# Carbonic anhydrase and an 86-residue minibinder: supplementary note on the strand-edge interface

## The site and the starting binder

An arginine closes the exposed strand at the center of this site, offering a positive charge beside a backbone that can pair with another strand. It belongs to a carbonic anhydrase from the Terrabacteria group, an enzyme that interconverts carbon dioxide and bicarbonate.

Target sequence: MDAIDQVVMNSRLHYLGMAARVIEPLMKLAVLTCMDARIDVAALLGLRPGDAHVIRNAGGRASVDAVRCLAISQAILGTREVMILHHTDCAMGRFTESDLAQRIATATGHSFAEGFGCFTDPIDAVLEDVERIRAFEGLSHRDKVRGFVYDLAGNALTEIRRPSTPRH

The arginine is R161. Before it run T158, E159 and I160; after it comes a loop with R162, P163, S164, T165, P166 and R167. I123 and V149 add a greasy patch nearby. All structures and outcomes here are computed, not measured, and any effect on binding is a prediction.

Starting binder sequence: NNDYEAIQIFRIRKEAAESMTREGMLEEGLRKALEFVGADEDDASATETSTEDSLVWESDDVTITAVIAEDGDDFVVIVEAVRWSQ

Predicted starting complex, target first:
Amino acid sequence: MDAIDQVVMNSRLHYLGMAARVIEPLMKLAVLTCMDARIDVAALLGLRPGDAHVIRNAGGRASVDAVRCLAISQAILGTREVMILHHTDCAMGRFTESDLAQRIATATGHSFAEGFGCFTDPIDAVLEDVERIRAFEGLSHRDKVRGFVYDLAGNALTEIRRPSTPRH
Amino acid sequence: NNDYEAIQIFRIRKEAAESMTREGMLEEGLRKALEFVGADEDDASATETSTEDSLVWESDDVTITAVIAEDGDDFVVIVEAVRWSQ
């Protein structure tokens, strides 16, 4: 049995009692995070159906497509806040761009022209993504873009930002 | 320049904390922040100042402030770490 068959057979068990009646997220929030299957975004953030947009990709990176999704989220669907959520055990932190490209080319024969968003330090990656999103002129609301690192092992959520006070 | 500020918020149910002290909860917050920023607790430049409800740990490159408060049925520990790049 395909995994798709299993999830289709299971889906009706969760049908009752969940009807968000409006298309716009109730919390006016969009979350951009890693697609890592170990992260249950709704449980982690206490989200119910209809509360927020959840956008996922490899690394939770502010890729061209992720930023386009955020533009639609804000301009069309009424969100005003962006939460960038990375985590401590991300596969994108384990490979260089060339290593990842080579692995895919070896497995499939296909070569990608664009980078994958690999990073060395998850704190640098979060700051980079927050700054990229804040700088993007195609977003209606750029004053509430906040970055976080979730520690899978320690179950801790840490906000990351540039220091607000000068070095002493 | 990779200067950053890291903020962690811990909620601890008062009933689950019956065997803990405020000092213990602040020290645990400090340890978590030190681990996150990669600072050495035994750094020779480090100083630590505490009150019943707060703790400040400072080194040449890192400042960590922990405060504890009550919010309903919870203790809330807010830990802020500022790390300056070399």
């Amino acid at each position: 049995m395909d995994a798709i068959d299993q999830v289709v057979m299971n889906s009706r068990l969760h049908y009752l009692g969940m009807a968000a009646r409006v298309i716009e997220p109730l919390m006016k929030l969009a979350v951009l995070t890693c697609m890592d299957a170990r992260i249950d975004v709704a449980a982690l953030l206490g989200l119910r159906p209809g509360d927020a947009h959840v956008i996922r990709n490899a690394g939770g990176r502010a890729s061209v497509d992720a930023v386009r999704c955020l533009a639609i989220s804000q301009a069309i669907l009424g969100t005003r806040e962006v939460m960038i959520l990375h985590h401590t055990d991300c596969a994108m932190g384990r490979f260089t761009e060339s290593d990842l490209a080579q692995r895919i080319a070896t497995a499939t024969g296909h070569s990608f022209a664009e980078g994958f968003g690999c990073f060395t330090d998850p704190i640098d990656a979060v700051l980079e993504d927050v700054e990229r999103i804040r700088a993007f002129e195609g977003l209606s609301h750029r004053d509430k873009v906040r970055g976080f690192v979730y520690d899978l092992a320690g179950n801790a959520l840490t906000e990351i930002r540039r220091p607000s006070t000068p070095r002493h | 320049n990779n200067d950053y500020e890291a903020i962690q918020i811990f909620r601890i149910r008062k009933e689950a904390a019956e065997s803990m002290t405020r000092e213990g909860m602040l020290e645990e917050g400090l340890r978590k922040a030190l681990e996150f920023v990669g600072a050495d607790e035994d750094d020779a430049s480090a100083t630590e100042t505490s009150t019943e409800d707060s703790l400040v740990w400072e080194s040449d490159d890192v400042t960590i402030t922990a405060v504890i408060a009550e919010d309903g049925d919870d203790f809330v520990v807010i830990v802020e770490a500022v790390r300056w790049s070399q």

In the starting model, the binder's strand 1 pairs with the target strand: I7 bonds backbone to backbone with E159, and E5 does the same with R161 while adding a salt bridge. Y4 and the helix 1 residue F36 cover I123. W84, near the binder's C-terminus, lies against P163, P166 and R167. This design is the first current lead, and each step below changes whichever design leads at that point.

## Strand 1 and the C-terminal loop

Step 1 combines Y4→Q/E5→D/Q8→F/K32→A. In the lead, Y4 sits against the target's I123, E5 pairs with and salt-bridges R161, and Q8 hydrogen-bonds to T158; K32, on helix 1, has no steady contact. For this variant, predicted affinity for the target falls far below the lead's, and the lead stays. The model gives no trustworthy placement, so no new contacts can be read. One likely factor is Q4, which puts a polar group where an aromatic ring met I123.

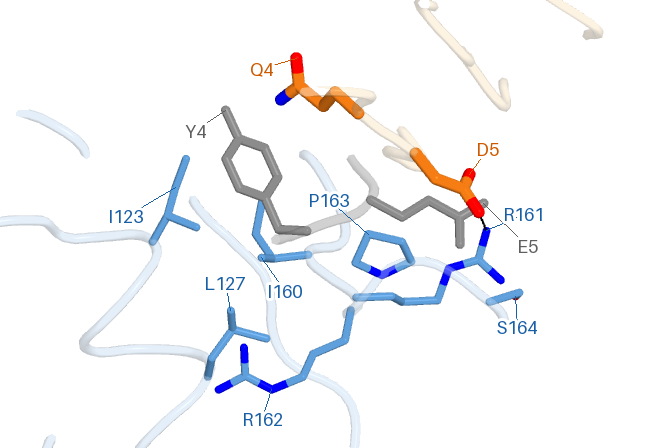
Close-up of binder mutations Y4→Q and E5→D near target residues I123, R161 and P163, with the old side chains gray, the new ones orange and the target blue. These views use one predicted model apiece and draw its polar contacts as dashes; the text goes by what most predictions agree on, which may be fewer bonds.

Step 2 makes a single mutation, W84→D, in the C-terminal loop, where the tryptophan touches the target's P163, P166 and R167. The expected effect on target engagement is comparable to the lead, which is kept. D84 now forms a salt bridge with R167, while the binder's D61 loses its own. The likely reading is an even trade: ring packing is given up for charge pairing.

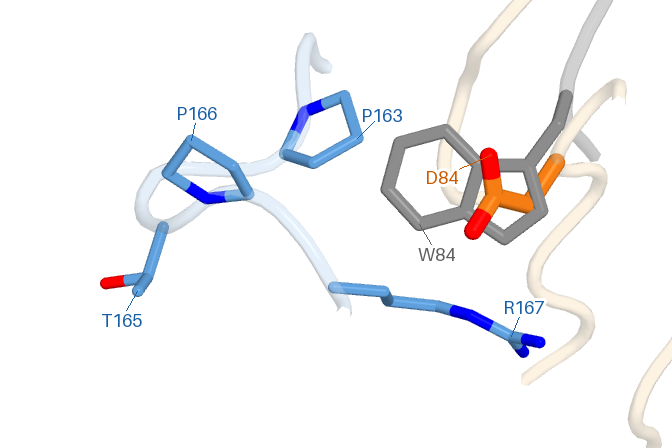
Close-up of binder mutation W84→D beside target residues P163, T165, P166 and R167.

## Strand 1 together with helix 1

Step 3 joins Y4→L/E5→S/A6→N/F36→Q. A6 lies in the middle of strand 1, only grazing the target's T158, E159 and I160; F36 covers I123, V149, T158 and I160. The variant is predicted to be a much worse binder, and the lead is unchanged. No reliable pose emerges. Plausibly, S5 removes the negative charge that answers R161 and Q36 puts a polar group on a greasy patch, but the four changes cannot be separated.

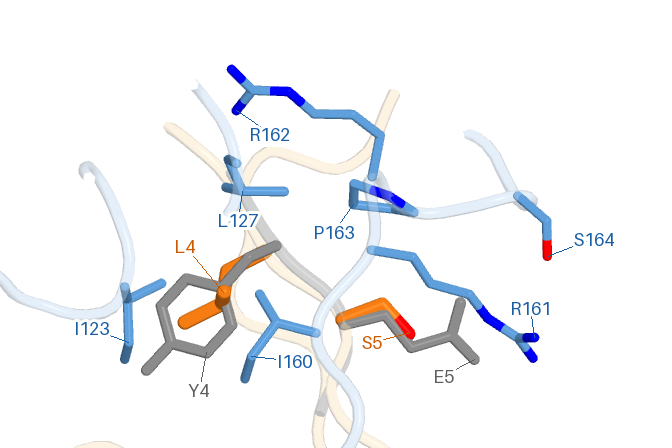
Close-up of binder mutations Y4→L and E5→S, laid onto the earlier design's pose, near target residues I123, R161 and P163.

Step 4 brings D3→L/I7→M/K32→E/F36→V. D3 hydrogen-bonds through its backbone to the target's R162 and touches P163, while I7 pairs with E159 and packs against E159 and R161. The thing to know about this combination is that it is predicted to weaken the interaction with the target severely; the lead stays. Again the model settles on no dependable pose. V36 is smaller than phenylalanine and may fill less of the patch, though the other mutations could matter as much.

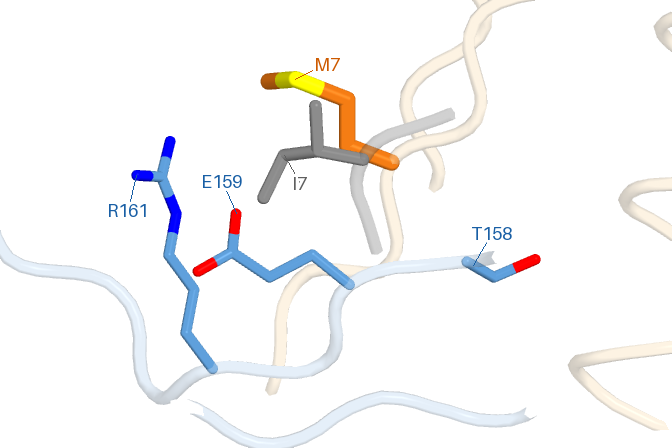
Close-up of binder mutation I7→M beside target residues T158, E159 and R161.

Step 5 tests Y4→F/E5→I/I7→A/W84→F, touching both strand 1 and the C-terminal loop. Together these changes are expected to hurt binding, plainly though not drastically, and the lead remains. The backbone pairing with E159 and R161 survives, and F4 still meets I123. I5 packs on R161, R162 and P163 but has no charge to offer, A7 loses its side-chain packing, and F84 keeps only R167. The binder's E80 picks up a salt bridge with R161, while contacts from D61 and V82 disappear. The lost acid at position 5 and the smaller side chain at position 7 are likely contributors.

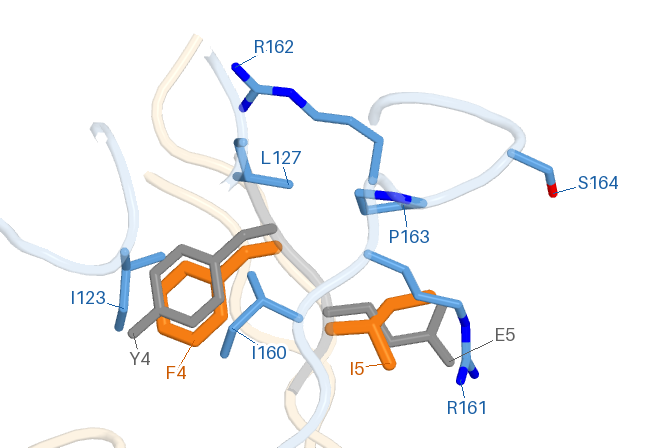
Close-up of binder mutations Y4→F and E5→I near target residues I123, R161, R162 and P163.

Step 6 pairs A6→E/I7→A, neighbors in strand 1. A6 has only slight contact with the target strand, whereas I7 packs on E159 and R161. The model renders this binder far less sticky toward the target, so the lead is retained. There is no trustworthy pose to inspect. E6 would bring a bulkier, negatively charged side chain close to the target's E159, a likely source of strain or repulsion.

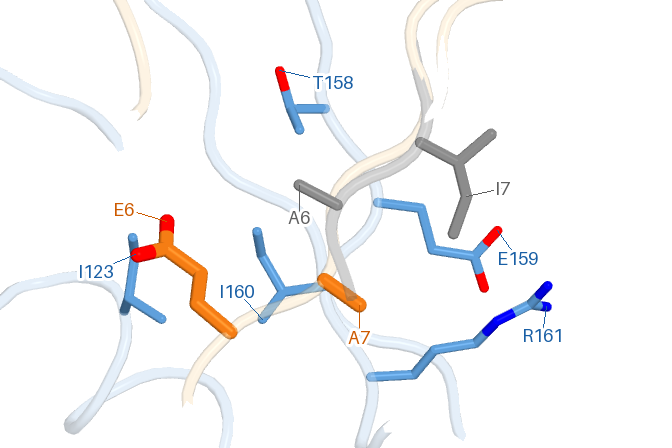
Close-up of binder mutations A6→E and I7→A, laid onto the earlier design's pose, near target residues T158, E159 and R161.

Step 7 replaces two aromatics at once, Y4→L/F36→L, both of which face the target's I123. Predicted affinity falls relative to the lead, which carries on. L4 still touches I123, but L36 reaches only I123 and T158, without V149 and I160. The smaller side chains probably cover less of the patch, a gap not made good by E5's added contact with P163.

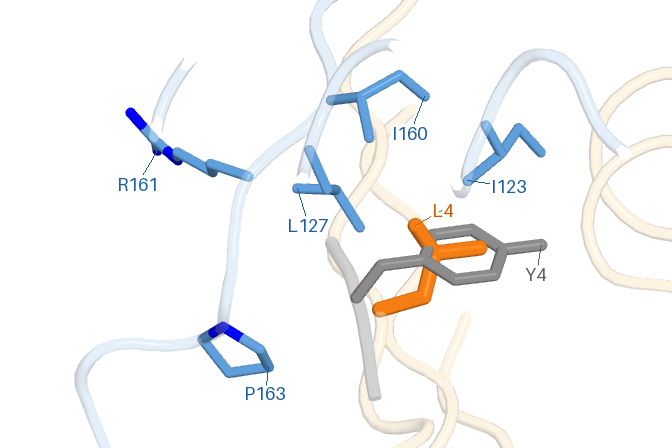
Close-up of binder mutation Y4→L near target residues I123, L127, I160, R161 and P163.

## Helix 1 position 36 and the middle of strand 1

Step 8 makes F36→I alone, at the phenylalanine that covers the target's I123, V149, T158 and I160. Its computed effect on target engagement is comparable to the lead, and the lead is kept. I36 only grazes I123 and T158. The reduced contact would suggest a loss, so the contacts do not explain the level result.

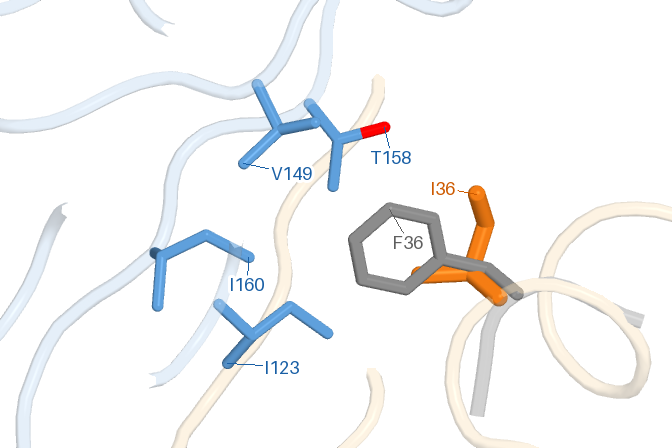
Close-up of binder mutation F36→I near target residues I123, V149, T158 and I160.

Step 9 makes A6→Y alone, where the small alanine lies close to T158, E159 and I160 of the target. The variant is predicted to be a far worse binder, and the lead holds. No confident placement is found. The likely reason is size: a tyrosine needs room that the close-set strands may not have.

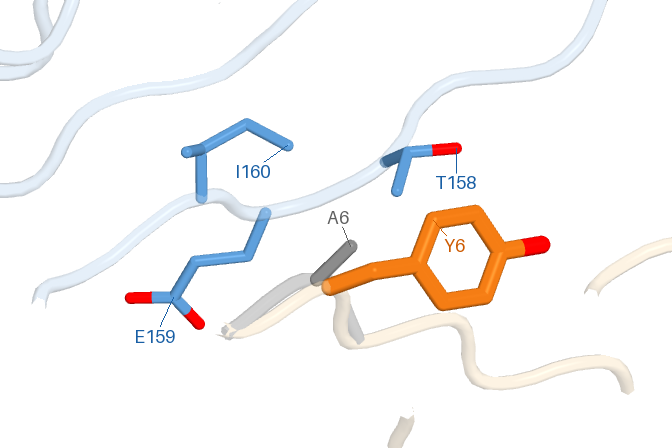
Close-up of binder mutation A6→Y beside target residues T158, E159 and I160.

Step 10 combines Y4→L/E5→D/F10→L/F36→M; F10 lies farther along strand 1, without steady target contact. The thing to know about this set is that it is expected to weaken the interaction with the target, and the lead stays. D5 keeps both the pairing and the salt bridge with R161, and E80 adds another. L4 meets I123 and I160, but M36 touches only T158. Since the charge pairing persists, the thinner cover from helix 1 is a more likely cause, though not an isolated one.

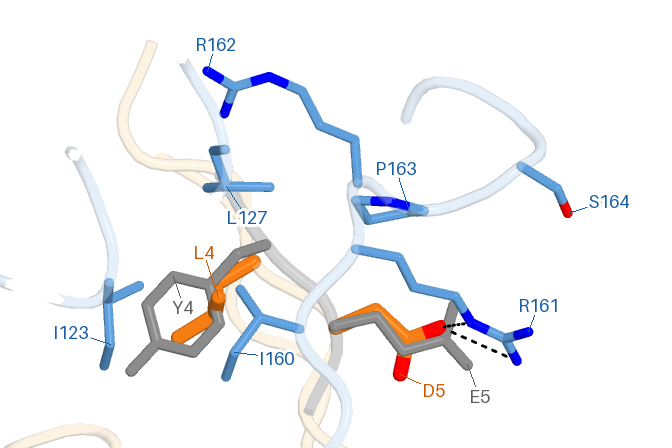
Close-up of binder mutations Y4→L and E5→D near target residues I123, I160, R161 and P163.

Step 11 joins I7→P/D60→H. I7 pairs with the target's E159, and D60 makes a backbone hydrogen bond to R167. The change is predicted to hurt binding badly, leaving the lead in place. The pose is again unreliable. Proline has no backbone N–H to give, so it probably disrupts the strand pairing.

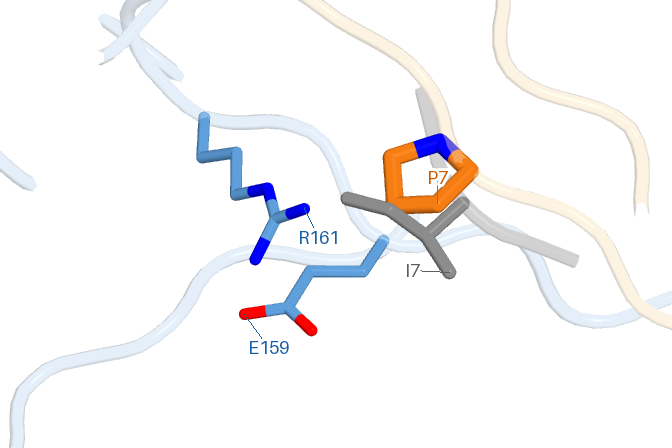
Close-up of binder mutation I7→P beside target residues E159 and R161.

## Position 8 and the surrounding framework

Step 12 makes Q8→R alone, on strand 1, where the glutamine hydrogen-bonds to and packs on the target's T158. The mutation renders the binder stickier toward the target in the model, and the variant becomes the current lead. R8 packs on A156 instead. The longer side chain may simply reach farther along the target strand.

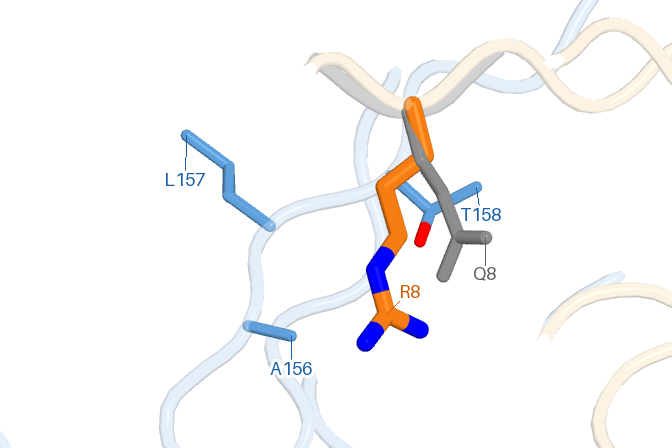
Close-up of binder mutation Q8→R near target residues A156, L157 and T158.

Step 13 adds S19→G/D61→N/V67→T/E80→R to that lead. S19 and V67 have no steady target contact, D61 salt-bridges R167, and E80 just grazes R161. Predicted affinity for the target rises, and this variant takes over as the lead. N61 scarcely meets R167, and R80 places like charge near R161, yet E5 gains a hydrogen bond to the backbone of S164. That gain may help, but the contacts do not fully account for the result.

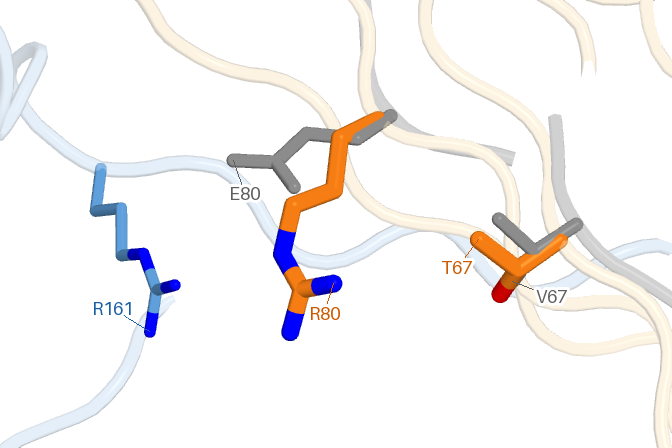
Close-up of binder mutations V67→T and E80→R, with target residue R161.

Step 14 makes F10→T/D74→N, on strands 1 and 5, both without steady target contact. The modelled effect on target engagement is an improvement, and the variant becomes the new lead. Neither new residue touches the target steadily, so interface contacts offer no explanation.

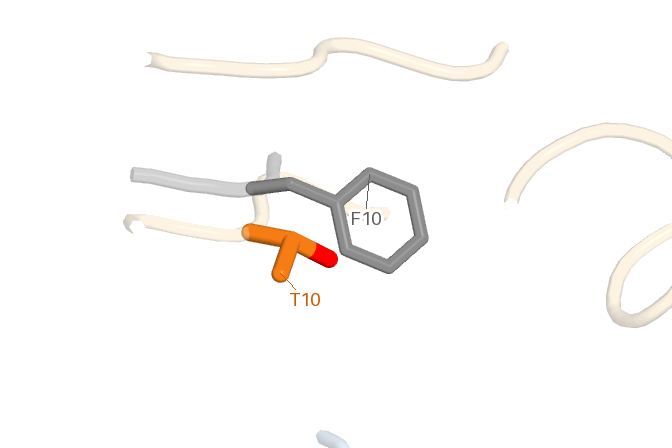
Close-up of binder mutation F10→T, with no target residue close enough to be drawn.

## The I123 patch again

Step 15 makes F36→W alone, enlarging the aromatic that covers the target's I123, V149, T158 and I160. The variant is predicted to be a worse binder, and the lead stays. W36 keeps all four contacts and adds T88. The extra bulk may fit less comfortably, although the contact list itself shows no loss.

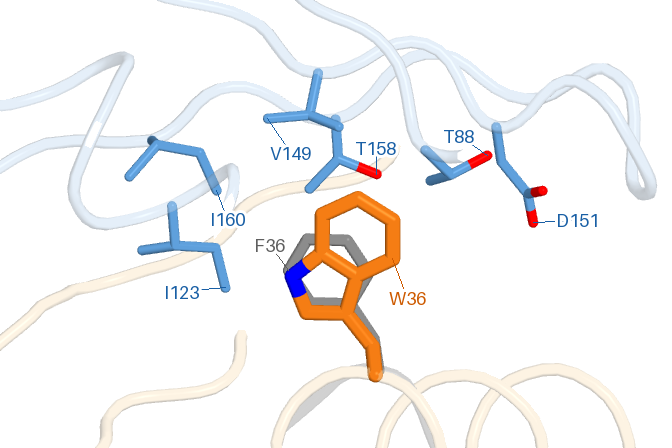
Close-up of binder mutation F36→W near target residues T88, I123, V149, T158 and I160.

Step 16 makes Y4→R alone, at the tyrosine resting on the target's I123. The thing to know about this mutation is that it is predicted to weaken the interaction with the target severely; the lead is unchanged. R4 keeps I123 and gains salt bridges with D121 and D124, R8 gains one with D151, and F36 loses I160. With so many contacts gained, the list does not explain the drop.

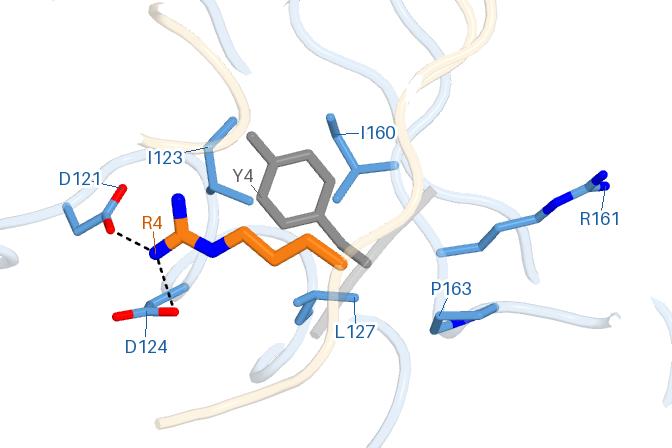
Close-up of binder mutation Y4→R near target residues D121, I123, D124 and I160.

## The leading design

The best design overall is the one from step 14, carrying Q8→R/S19→G/D61→N/V67→T/E80→R/F10→T/D74→N. It is predicted to bind far better than the starting design, with a confident interface. In its final model, R8 also hydrogen-bonds to the target's T158, and R80 hydrogen-bonds to T165.

Final binder sequence: NNDYEAIRITRIRKEAAEGMTREGMLEEGLRKALEFVGADEDDASATETSTEDSLVWESDNVTITATIAEDGDNFVVIVRAVRWSQ

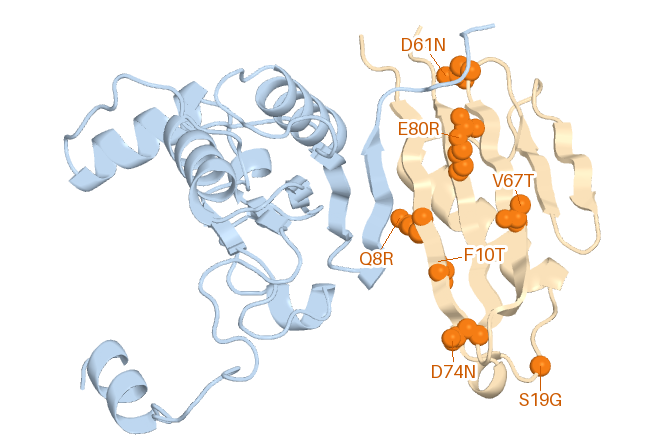
The whole final complex, with the target pale blue, the binder pale orange and the side chains that differ from the start shown as orange spheres.

## What this site wants from a binder

The predictions favor a binder strand that pairs with E159 and R161 of the target. At position 5, glutamate is the choice to keep: it answers R161's charge, and every variant that changes it does worse, though always alongside other mutations. Position 7 favors isoleucine with the same caveat, and proline is a poor prospect in a paired strand. Position 6 favors a small residue; tyrosine alone costs a great deal.

Over I123, position 4 favors tyrosine. Arginine alone is strongly disfavored despite its new salt bridges, while leucine, phenylalanine and glutamine appear only in losing combinations. Position 36 favors a mid-sized hydrophobic side chain: isoleucine matches phenylalanine, whereas tryptophan is worse. Leucine, methionine, valine and glutamine remain unisolated there.

Position 8 favors arginine over glutamine. At position 84, tryptophan and aspartate come out level, so either packing or charge may serve near R167. The gains that arrive with positions 10, 19, 61, 67, 74 and 80 belong to groups, and no single member can be credited. The broad counsel is to keep the pairing strand, its acid and its greasy cover intact, to avoid bulk at position 6, and not to take a longer list of contacts as proof of a better design.